The target is a bacterial ATP-binding cassette domain-containing protein, possibly just one domain of it.

Target sequence: RSAMVFQHHNLFPHLTVLQNVIEGPVHAHGVPKAEAVARAEALIARVGLTEKRDAYPSELSGGQQQRVGIVRALALQPDLLLFDEPTSAL

Starting antibody Fv, with heavy chain (HC) and light chain (LC) each numbered sequentially: VH: QVHLVQSGAEVKKPGASVKVSCKASGYTFTVYFLHWVRQAPGQRLEWMGWILPEFNVIRYSQKFQDRVTITRDTSASTAYMELSSLRSEDTAVYYCALIGDDDDDNVFRIWGQGTMVTVSS VL: DIVMTQSPDSLAVSLGERATINCKSSQNLLQSNSGKNYLAWYQQKPGQPPKLLFYWASTRESGVPDRFSGSGSGTDFTLTISSLQAEDVAVYYCHQGYSDSLTFGGGTKVEIK

The predicted pose of the binder on its target:
């Protein structure tokens, strides 16, 4: 599996976790909002942040902000979403 | 209970590479950041980077990014840190460590036993 | 990177006396919305990995004796051992978890005078 070397980029402080994750897919890649939200919620859940979905960055620890940044980056890079299928474990 | 067990001590010559392993048990390996931290004799601890194994996402500290490679084998619940182009200054104990699942304090609670790497000509 | 500066580098204290260790960060470690300072203290004895003593500057980790206390906010922090015991001989490190590039202080070696 290809590795992603993560480079930190500050979250948009005026956007929630969910809004930070969907911003690129919706506005840069033209992904329909409902689809972007569903994908973002799945990624947010996989990093343990479901209960922070509607939180703003100022409400997160540094580690939580880092997890949001990772999820946001993964949402912009479809090549890196070719990881092991989590639904096959369900 | 959570355990991190590291590979044994290594003696290397300058210019060589070393690869240290860290086998995890007692938690779900893929979903937690695993960090590498080193300490030269009598010196401060230095953070080297982390891996989030599920996504194979890695962050390196700026100091080490040109020489360190962090990888993992999820089927073996094992992370690896490889440091290349070794110099005598790389003589240190290398630790793997976890912050755990507490998302509010960002502190290292679980440490491997350490792997002494000695670089001598 | 956030630079963590400890003082003193070493400290000799008689048994039962107070030991005071200072840590300064190059940046404010207080996250305004949570009200938490992302500053931790570790104790390290020879041949062992570090042991967490305090997080959020002043919150004691489970199992840490009451003679230890952590205080401070922003950029200036203090670890105090109110009555030094023989088993407290160690090197103490501060650590910031505020940024994603984690950094440690240079350490303070505590010895019995």
């Amino acid at each position: 599996r290809s590795a992603m070397v993560f480079q930190h980029h500050n979250l948009f402080p005026h956007l929630t976790v969910l809004q930070n994750v969907i911003e690129g897919p919706v506005h840069a890649h033209g992904v329909p909002k409902a689809e972007a939200v569903a994908r973002a919620e799945a990624l947010i859940a996989r990093v343990g942040l479901t209960e922070k979905r509607d939180a703003y960055p100022s409400e997160l620890s540094g580690g939580q902000q880092q997890r949001v940044g990772i999820v946001r980056a993964l949402a912009l890079q479809p090549d890196l979403l070719l990881f092991d299928e989590p639904t096959s474990a369900l | 209970q959570v355990h991190l067990v590291q590979s044994g001590a290594e003696v290397k010559k300058p210019g060589a590479s070393v690869k240290v392993s860290c086998k995890a048990s007692g938690y779900t390996f893929t979903v937690y950041f695993l960090h590498w931290v080193r300490q030269a004799p009598g010196q401060r601890l230095e953070w080297m980077g982390w891996i989030l194994p599920e996504f194979n996402v890695i962050r390196y500290s700026q100091k080490f990014q040109d020489r360190v490679t962090i990888t993992r084998d999820t089927s073996a619940s094992t992370a690896y840190m490889e440091l290349s182009s070794l110099r005598s200054e790389d003589t240190a104990v290398y630790y793997c460590a976890l912050i755990g699942d507490d998302d509010d304090d960002n502190v290292f609670r679980i440490w491997g036993q350490g792997t002494m790497v000695t670089v001598s000509s | 990177d956030i630079v963590m500066t400890q003082s003193p580098d070493s400290l000799a204290v008689s048994l039962g006396e107070r030991a005071t260790i200072n840590c300064k960060s190059s940046q404010n470690l207080l996250q305004s919305n949570s009200g938490k300072n992302y500053l931790a203290w570790y104790q390290q004895k020879p041949g062992q990995p570090p042991k967490l003593l305090f997080y959020w500057a002043s919150t004691r980790e489970s199992g840490v004796p009451d003679r230890f206390s952590g205080s401070g906010s922003g950029t200036d922090f203090t670890l105090t051992i109110s009555s030094l015991q023989a088993e407290d001989v160690a090197v103490y490190y501060c650590h910031q978890g505020y940024s994603d590039s984690l950094t440690f202080g240079g350490g303070t070696k505590v010895e019995i005078k």

All structures and binding outcomes here are computed, not measured.

Could you advise me whether HC W50F weakens or strengthens the binder's grip on the target? It is predicted to weaken it greatly. In CDR-H2, Trp50 rests against target Phe6, Gln66 and Ile70 and hydrogen-bonds to Gln66. Phenylalanine is smaller and lacks the ring NH, and either loss may matter. The mutant has no reliable pose to inspect.

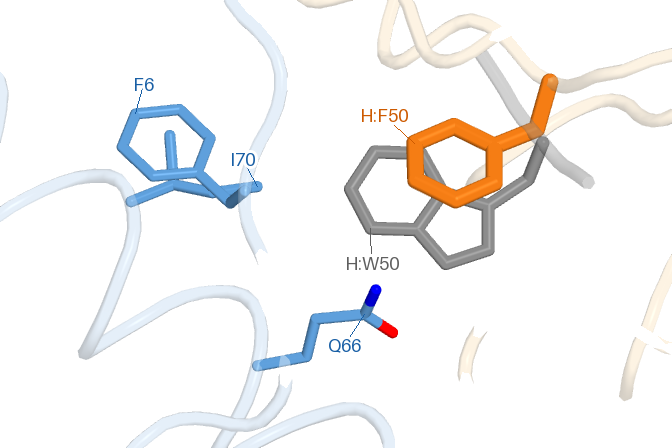
HC W50F beside target Phe6, Gln66 and Ile70, with the old side chain gray, the new one orange and target residues blue. Here and below, any dashes link polar atoms that lie close in one sampled model; the description keeps to bonds found in a majority of the models.

Please let me know whether HC E54D tends to improve or spoil binding. In the model it seems to do neither. Glu54 in CDR-H2 lies along target Arg46 and forms a salt bridge with it. Aspartate gives up the packing but keeps the bridge, suggesting that charge matters more than length.

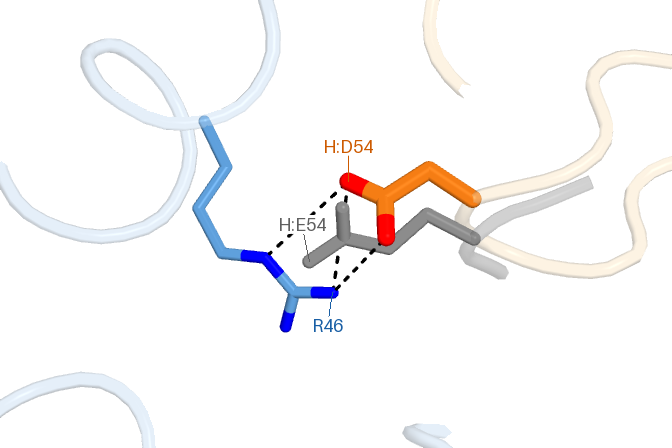
HC E54D beside target Arg46.

Does HC F33L raise, lower or preserve binding? It preserves predicted binding. Phe33 in CDR-H1 sits against Arg67 and Ile70 on a target helix. Leucine meets target Gln66 instead, while HC Val57 picks up target Leu74. An aromatic ring appears dispensable here.

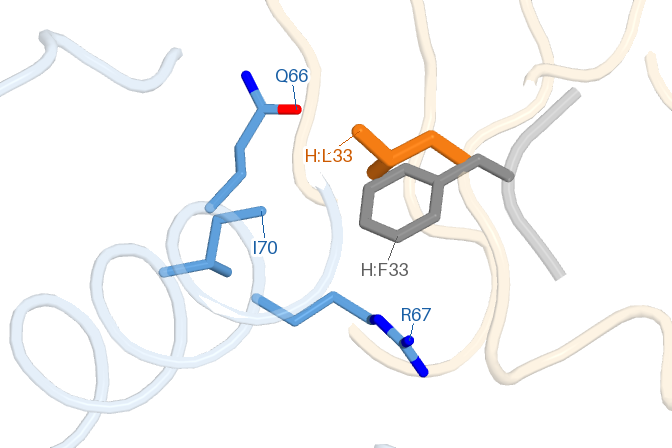
HC F33L beside target Gln66, Arg67 and Ile70.

Would HC N56G weaken or strengthen the grip? Neither, the modelled grip is essentially unchanged. Asn56 in CDR-H2 touches target Ala3 and makes a backbone hydrogen bond with target Met4. Glycine only grazes the target, so those contacts seem to contribute little.

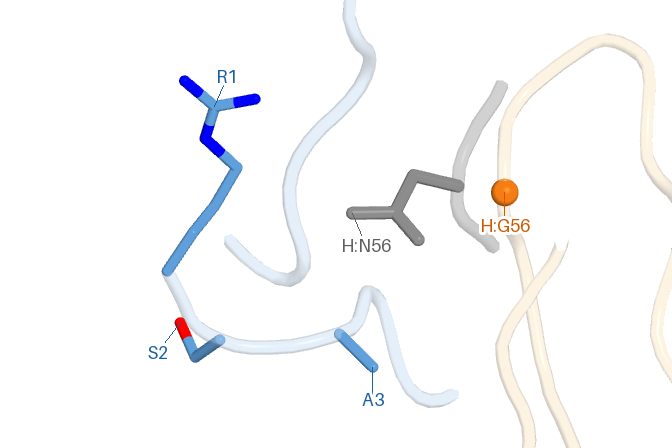
HC N56G beside target Arg1, Ser2 and Ala3.

Does HC D104N tend to improve or spoil binding? Neither, by the prediction. Asp104 in CDR-H3 only brushes target Ser61 and Gln64, and the similarly shaped, neutral asparagine settles against Ser61. The charge seems unimportant at this stage.

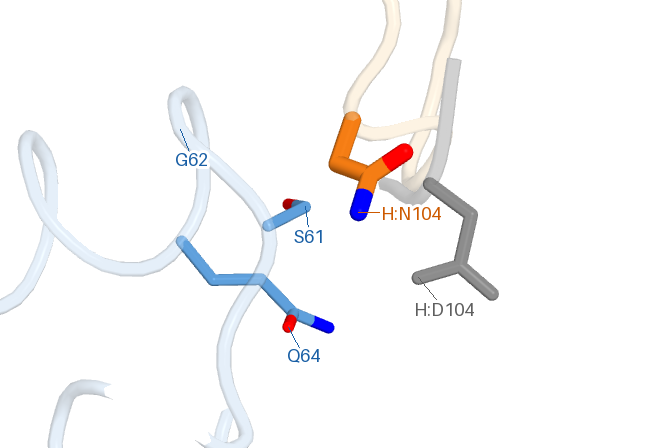
HC D104N beside target Ser61, Gly62 and Gln64.

Is binding raised, lowered or preserved by HC F55D? It is predicted to be lowered. Phe55 in CDR-H2 nestles against target Leu43, Arg46 and Leu74, and the mutant yields no dependable pose. A short, charged side chain probably suits this largely hydrophobic patch poorly, even with an arginine nearby.

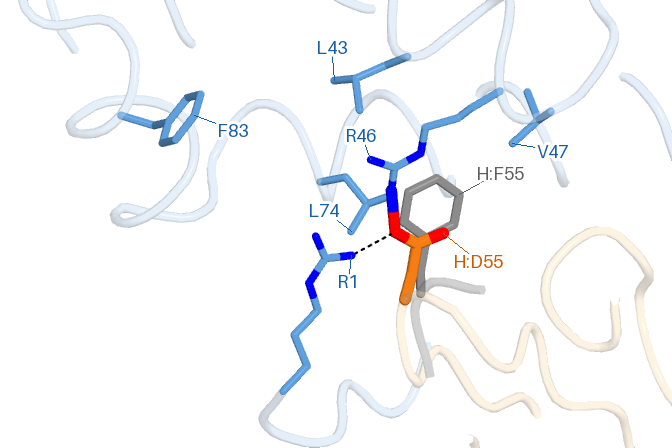
HC F55D beside target residues including Leu43, Arg46, Val47 and Leu74.

Could you tell me whether LC Q31N weakens or strengthens the grip? The computed grip stays about the same. Gln31 in CDR-L1 hydrogen-bonds to the backbone of target Leu60, whereas the shorter asparagine makes no lasting contact. That bond appears expendable.

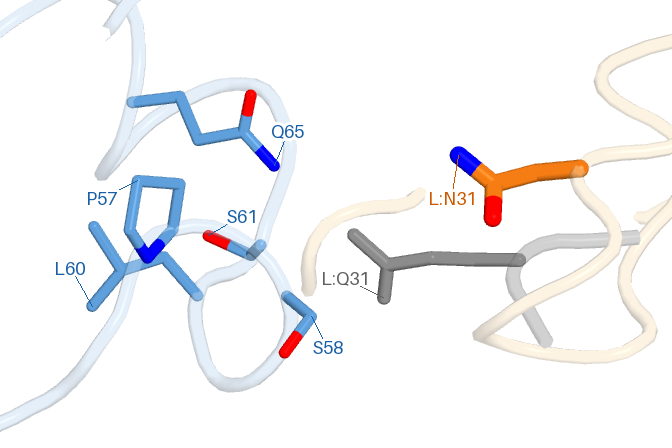
LC Q31N beside target residues including Ser58, Leu60 and Ser61.

Is HC I58V likely to improve or spoil binding? It is predicted to improve it, and this becomes the best design so far. Ile58 in CDR-H2 pairs its backbone with target Met4 and Phe6, as neighboring strands do. Valine keeps that pairing and adds packing against target Ala3 and Val5, so the smaller branched side chain may fit more snugly. Elsewhere, HC Val31 gains contact with target Val47, and HC Asp104 hydrogen-bonds to the backbone of target Gly62.

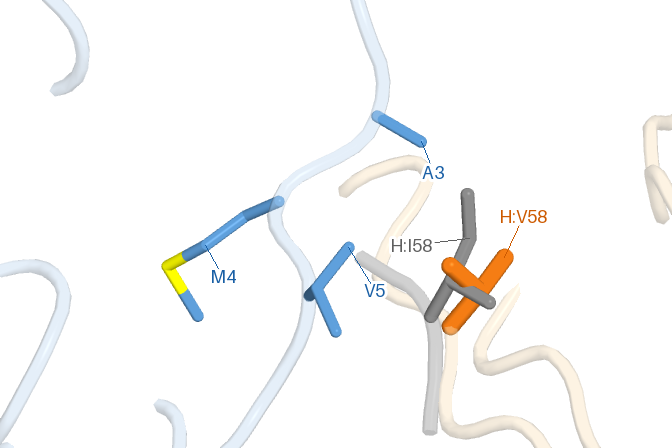
HC I58V beside target Ala3, Met4 and Val5.

With I58V in place, does HC V31I raise, lower or preserve binding? It raises predicted binding and is carried forward too. Both side chains at this CDR-H1 position touch target Val47, and HC Asn56 loses a hydrogen bond to the backbone of target Arg1. Isoleucine's extra carbon may cover the hydrophobic spot better, though the contacts alone do not explain the gain.

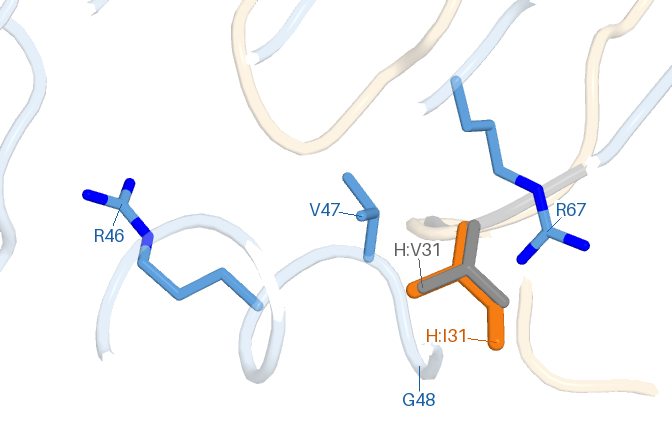
HC V31I beside target Arg46, Val47, Gly48 and Arg67.

Does HC D104E weaken or strengthen the grip? It weakens the modelled grip. In the best design so far, Asp104 lies against target Ser61 and hydrogen-bonds to the backbone of Gly62, at the start of a helix. Glutamate keeps the charge and the Ser61 contact but loses the bond, perhaps because it reaches too far.

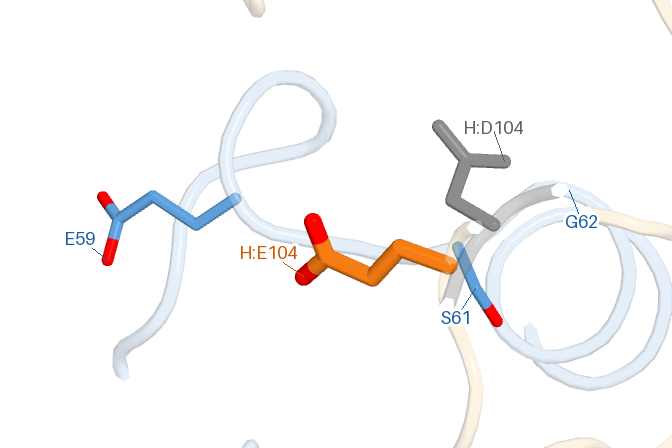
HC D104E beside target Glu59, Ser61 and Gly62.

Please tell me whether HC F33Y tends to improve or spoil binding. It is predicted to spoil it badly. Phe33 now touches target Gln66, Arg67 and Ile70. Tyrosine keeps these contacts and adds a hydrogen bond to the Arg67 backbone, so the contacts do not account for the drop. Since leucine was tolerated earlier, the hydroxyl may crowd the site or be costly to bury.

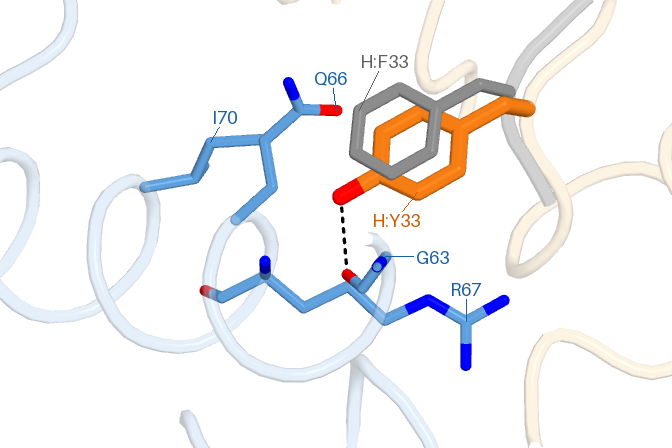
HC F33Y beside target Gly63, Gln66, Arg67 and Ile70.

Would HC L52I raise, lower or preserve binding? It lowers computed binding. Either residue at this CDR-H2 position touches target Ile70, but with isoleucine, HC Ile31, Glu54 and Phe55 lose their packing on target Val47, Arg46 and Leu43, respectively. New hydrogen bonds from HC Asn56 and LC Asn33 to the target backbone do not compensate. Branching closer to the main chain may nudge the neighbors out of place.

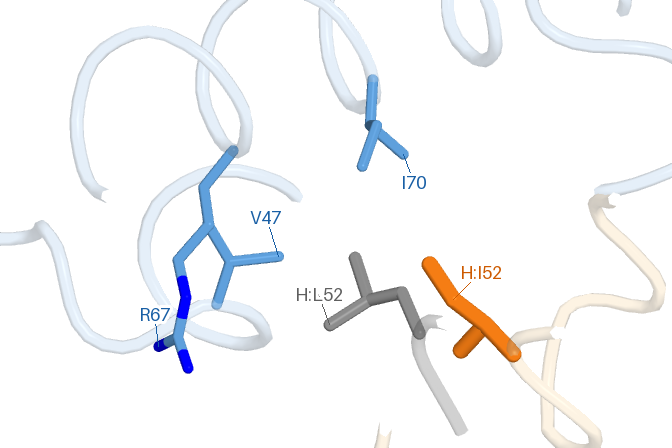
HC L52I beside target Val47, Arg67 and Ile70.

Is the grip weakened or strengthened by HC D104T? Weakened, the model says. Threonine loses aspartate's bond to target Gly62 and scarcely reaches Ser61, although LC Asp100 gains a hydrogen bond to target His8. Together with the glutamate and earlier asparagine results, this suggests that aspartate's shape matters more than its charge.

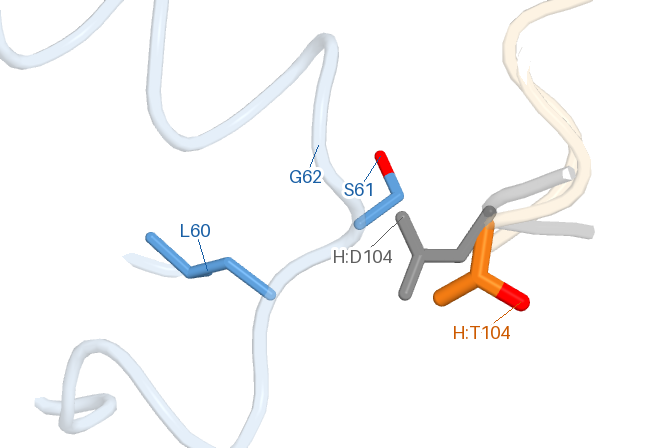
HC D104T beside target Leu60, Ser61 and Gly62.

Does LC Q31K tend to improve or spoil binding? It improves predicted binding and joins I58V and V31I in the best design so far. By now Gln31 has no persistent contact with the target, and lysine makes none either, so the contacts leave the gain unexplained.

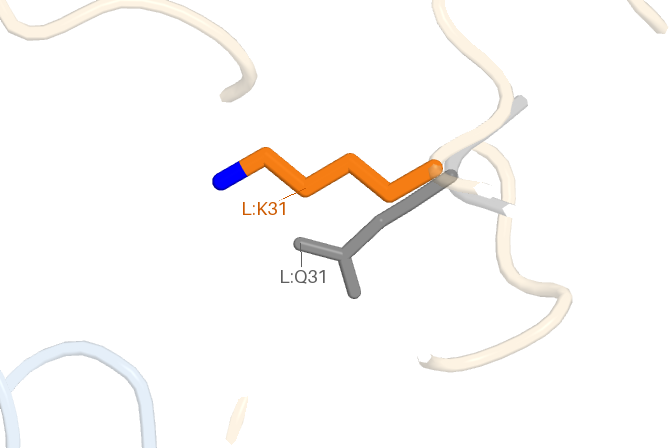
LC Q31K, with no target residue close enough to be drawn.

Can you indicate whether HC D103R raises, lowers or preserves binding? It is expected to preserve it. Asp103 in CDR-H3 now only skims target Ser61, as does arginine, while HC Asp101 gains contacts with target Ser61 and Gln64. Reversing the charge is probably tolerated because this side chain is so little engaged.

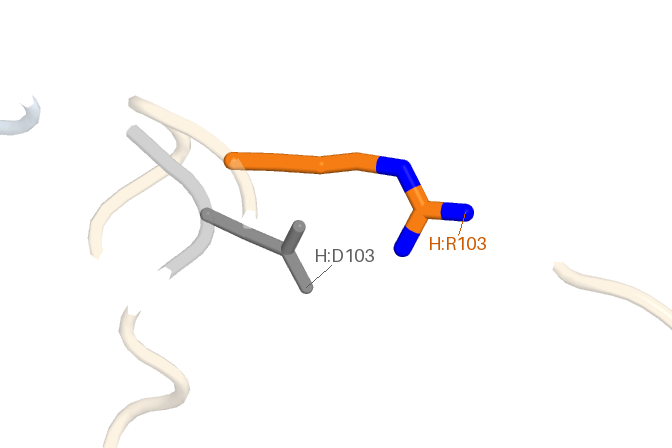
HC D103R, with no target residue close enough to be drawn.

Would LC N33F weaken or strengthen the grip? Neither, the predicted grip hardly moves. Asn33 in CDR-L1 no longer has a stable target contact. Phenylalanine reaches target Ser58, but a small polar residue presumably offers its ring little to bury.

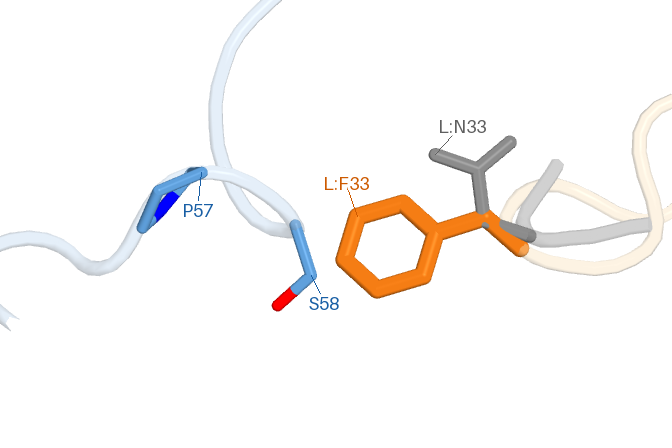
LC N33F beside target Pro57 and Ser58.

Is HC V57L likely to improve or spoil binding? In the model it tends to spoil it. Leucine keeps the contacts that Val57 makes from CDR-H2 with target Met4, Phe6 and Ile70. However, HC Trp50 comes away from Ile70, and HC Asn56 loses its contacts with target Ala3 and Met4. The larger side chain may wedge this stretch of the interface apart.

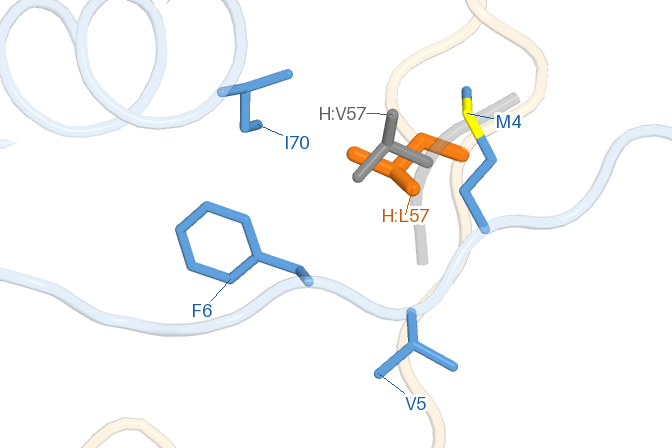
HC V57L beside target Met4, Val5, Phe6 and Ile70.

Does HC D102L raise, lower or preserve binding? It lowers predicted binding. Aspartate and leucine at this CDR-H3 position both make only glancing contact with target Ser61 and Gln64, so the contacts offer no explanation. Leucine may simply be ill suited to these polar surroundings.

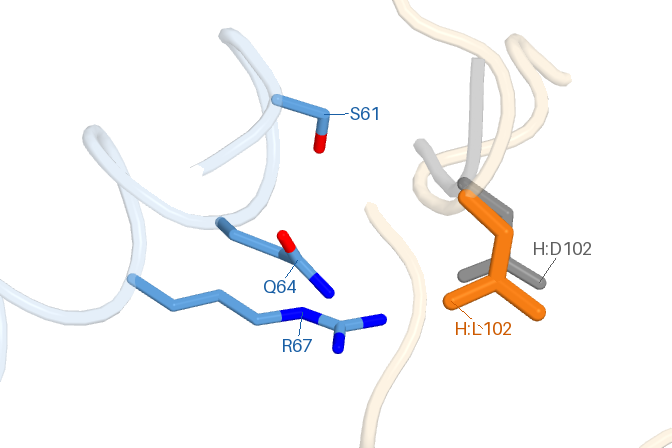
HC D102L beside target Ser61, Gln64 and Arg67.

The best design overall carries HC V31I, HC I58V and LC Q31K. It is predicted to bind far better than the starting design, and its interface is modelled with confidence.

Final sequence: VH: QVHLVQSGAEVKKPGASVKVSCKASGYTFTIYFLHWVRQAPGQRLEWMGWILPEFNVVRYSQKFQDRVTITRDTSASTAYMELSSLRSEDTAVYYCALIGDDDDDNVFRIWGQGTMVTVSS VL: DIVMTQSPDSLAVSLGERATINCKSSQNLLKSNSGKNYLAWYQQKPGQPPKLLFYWASTRESGVPDRFSGSGSGTDFTLTISSLQAEDVAVYYCHQGYSDSLTFGGGTKVEIK

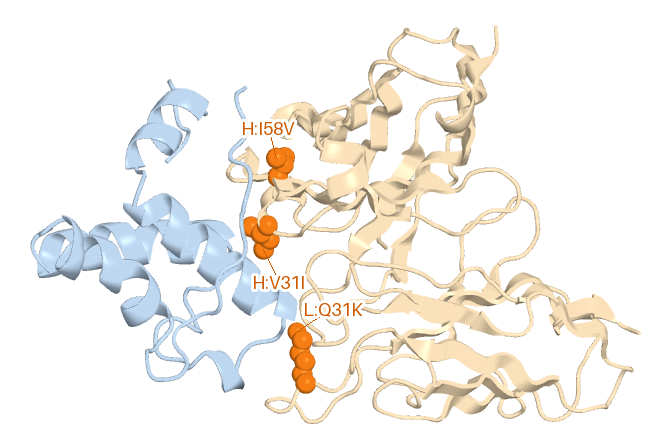
The final complex, with the target pale blue, the binder pale orange and the side chains that differ from the start as orange spheres.

What does this target want from a binder? The predictions favor a closely fitted hydrophobic surface, supplied mostly by CDR-H2. They favor tryptophan at HC 50 against target Phe6 and Ile70, leucine at HC 52 against Ile70, and phenylalanine at HC 55 in the patch around target Leu43, Val47 and Leu74. Compact valines suit HC 57 and 58, where the binder runs alongside target Ala3 to Phe6 and pairs with its backbone. In CDR-H1, isoleucine suits HC 31 against target Val47, and HC 33 takes phenylalanine or leucine.

Around that core, the predictions favor an acidic residue at HC 54 facing target Arg46, aspartate at HC 104 by target Gly62, and, for unclear reasons, lysine at LC 31. HC 56, HC 103 and LC 33 tolerate the changes tried.

Above all, the predictions argue against phenylalanine at HC 50 and tyrosine at HC 33. They also disfavor aspartate at HC 55, isoleucine at HC 52, leucine at HC 57 or 102, and glutamate or threonine at HC 104. In the core, fit appears to count for more than an added hydrogen bond.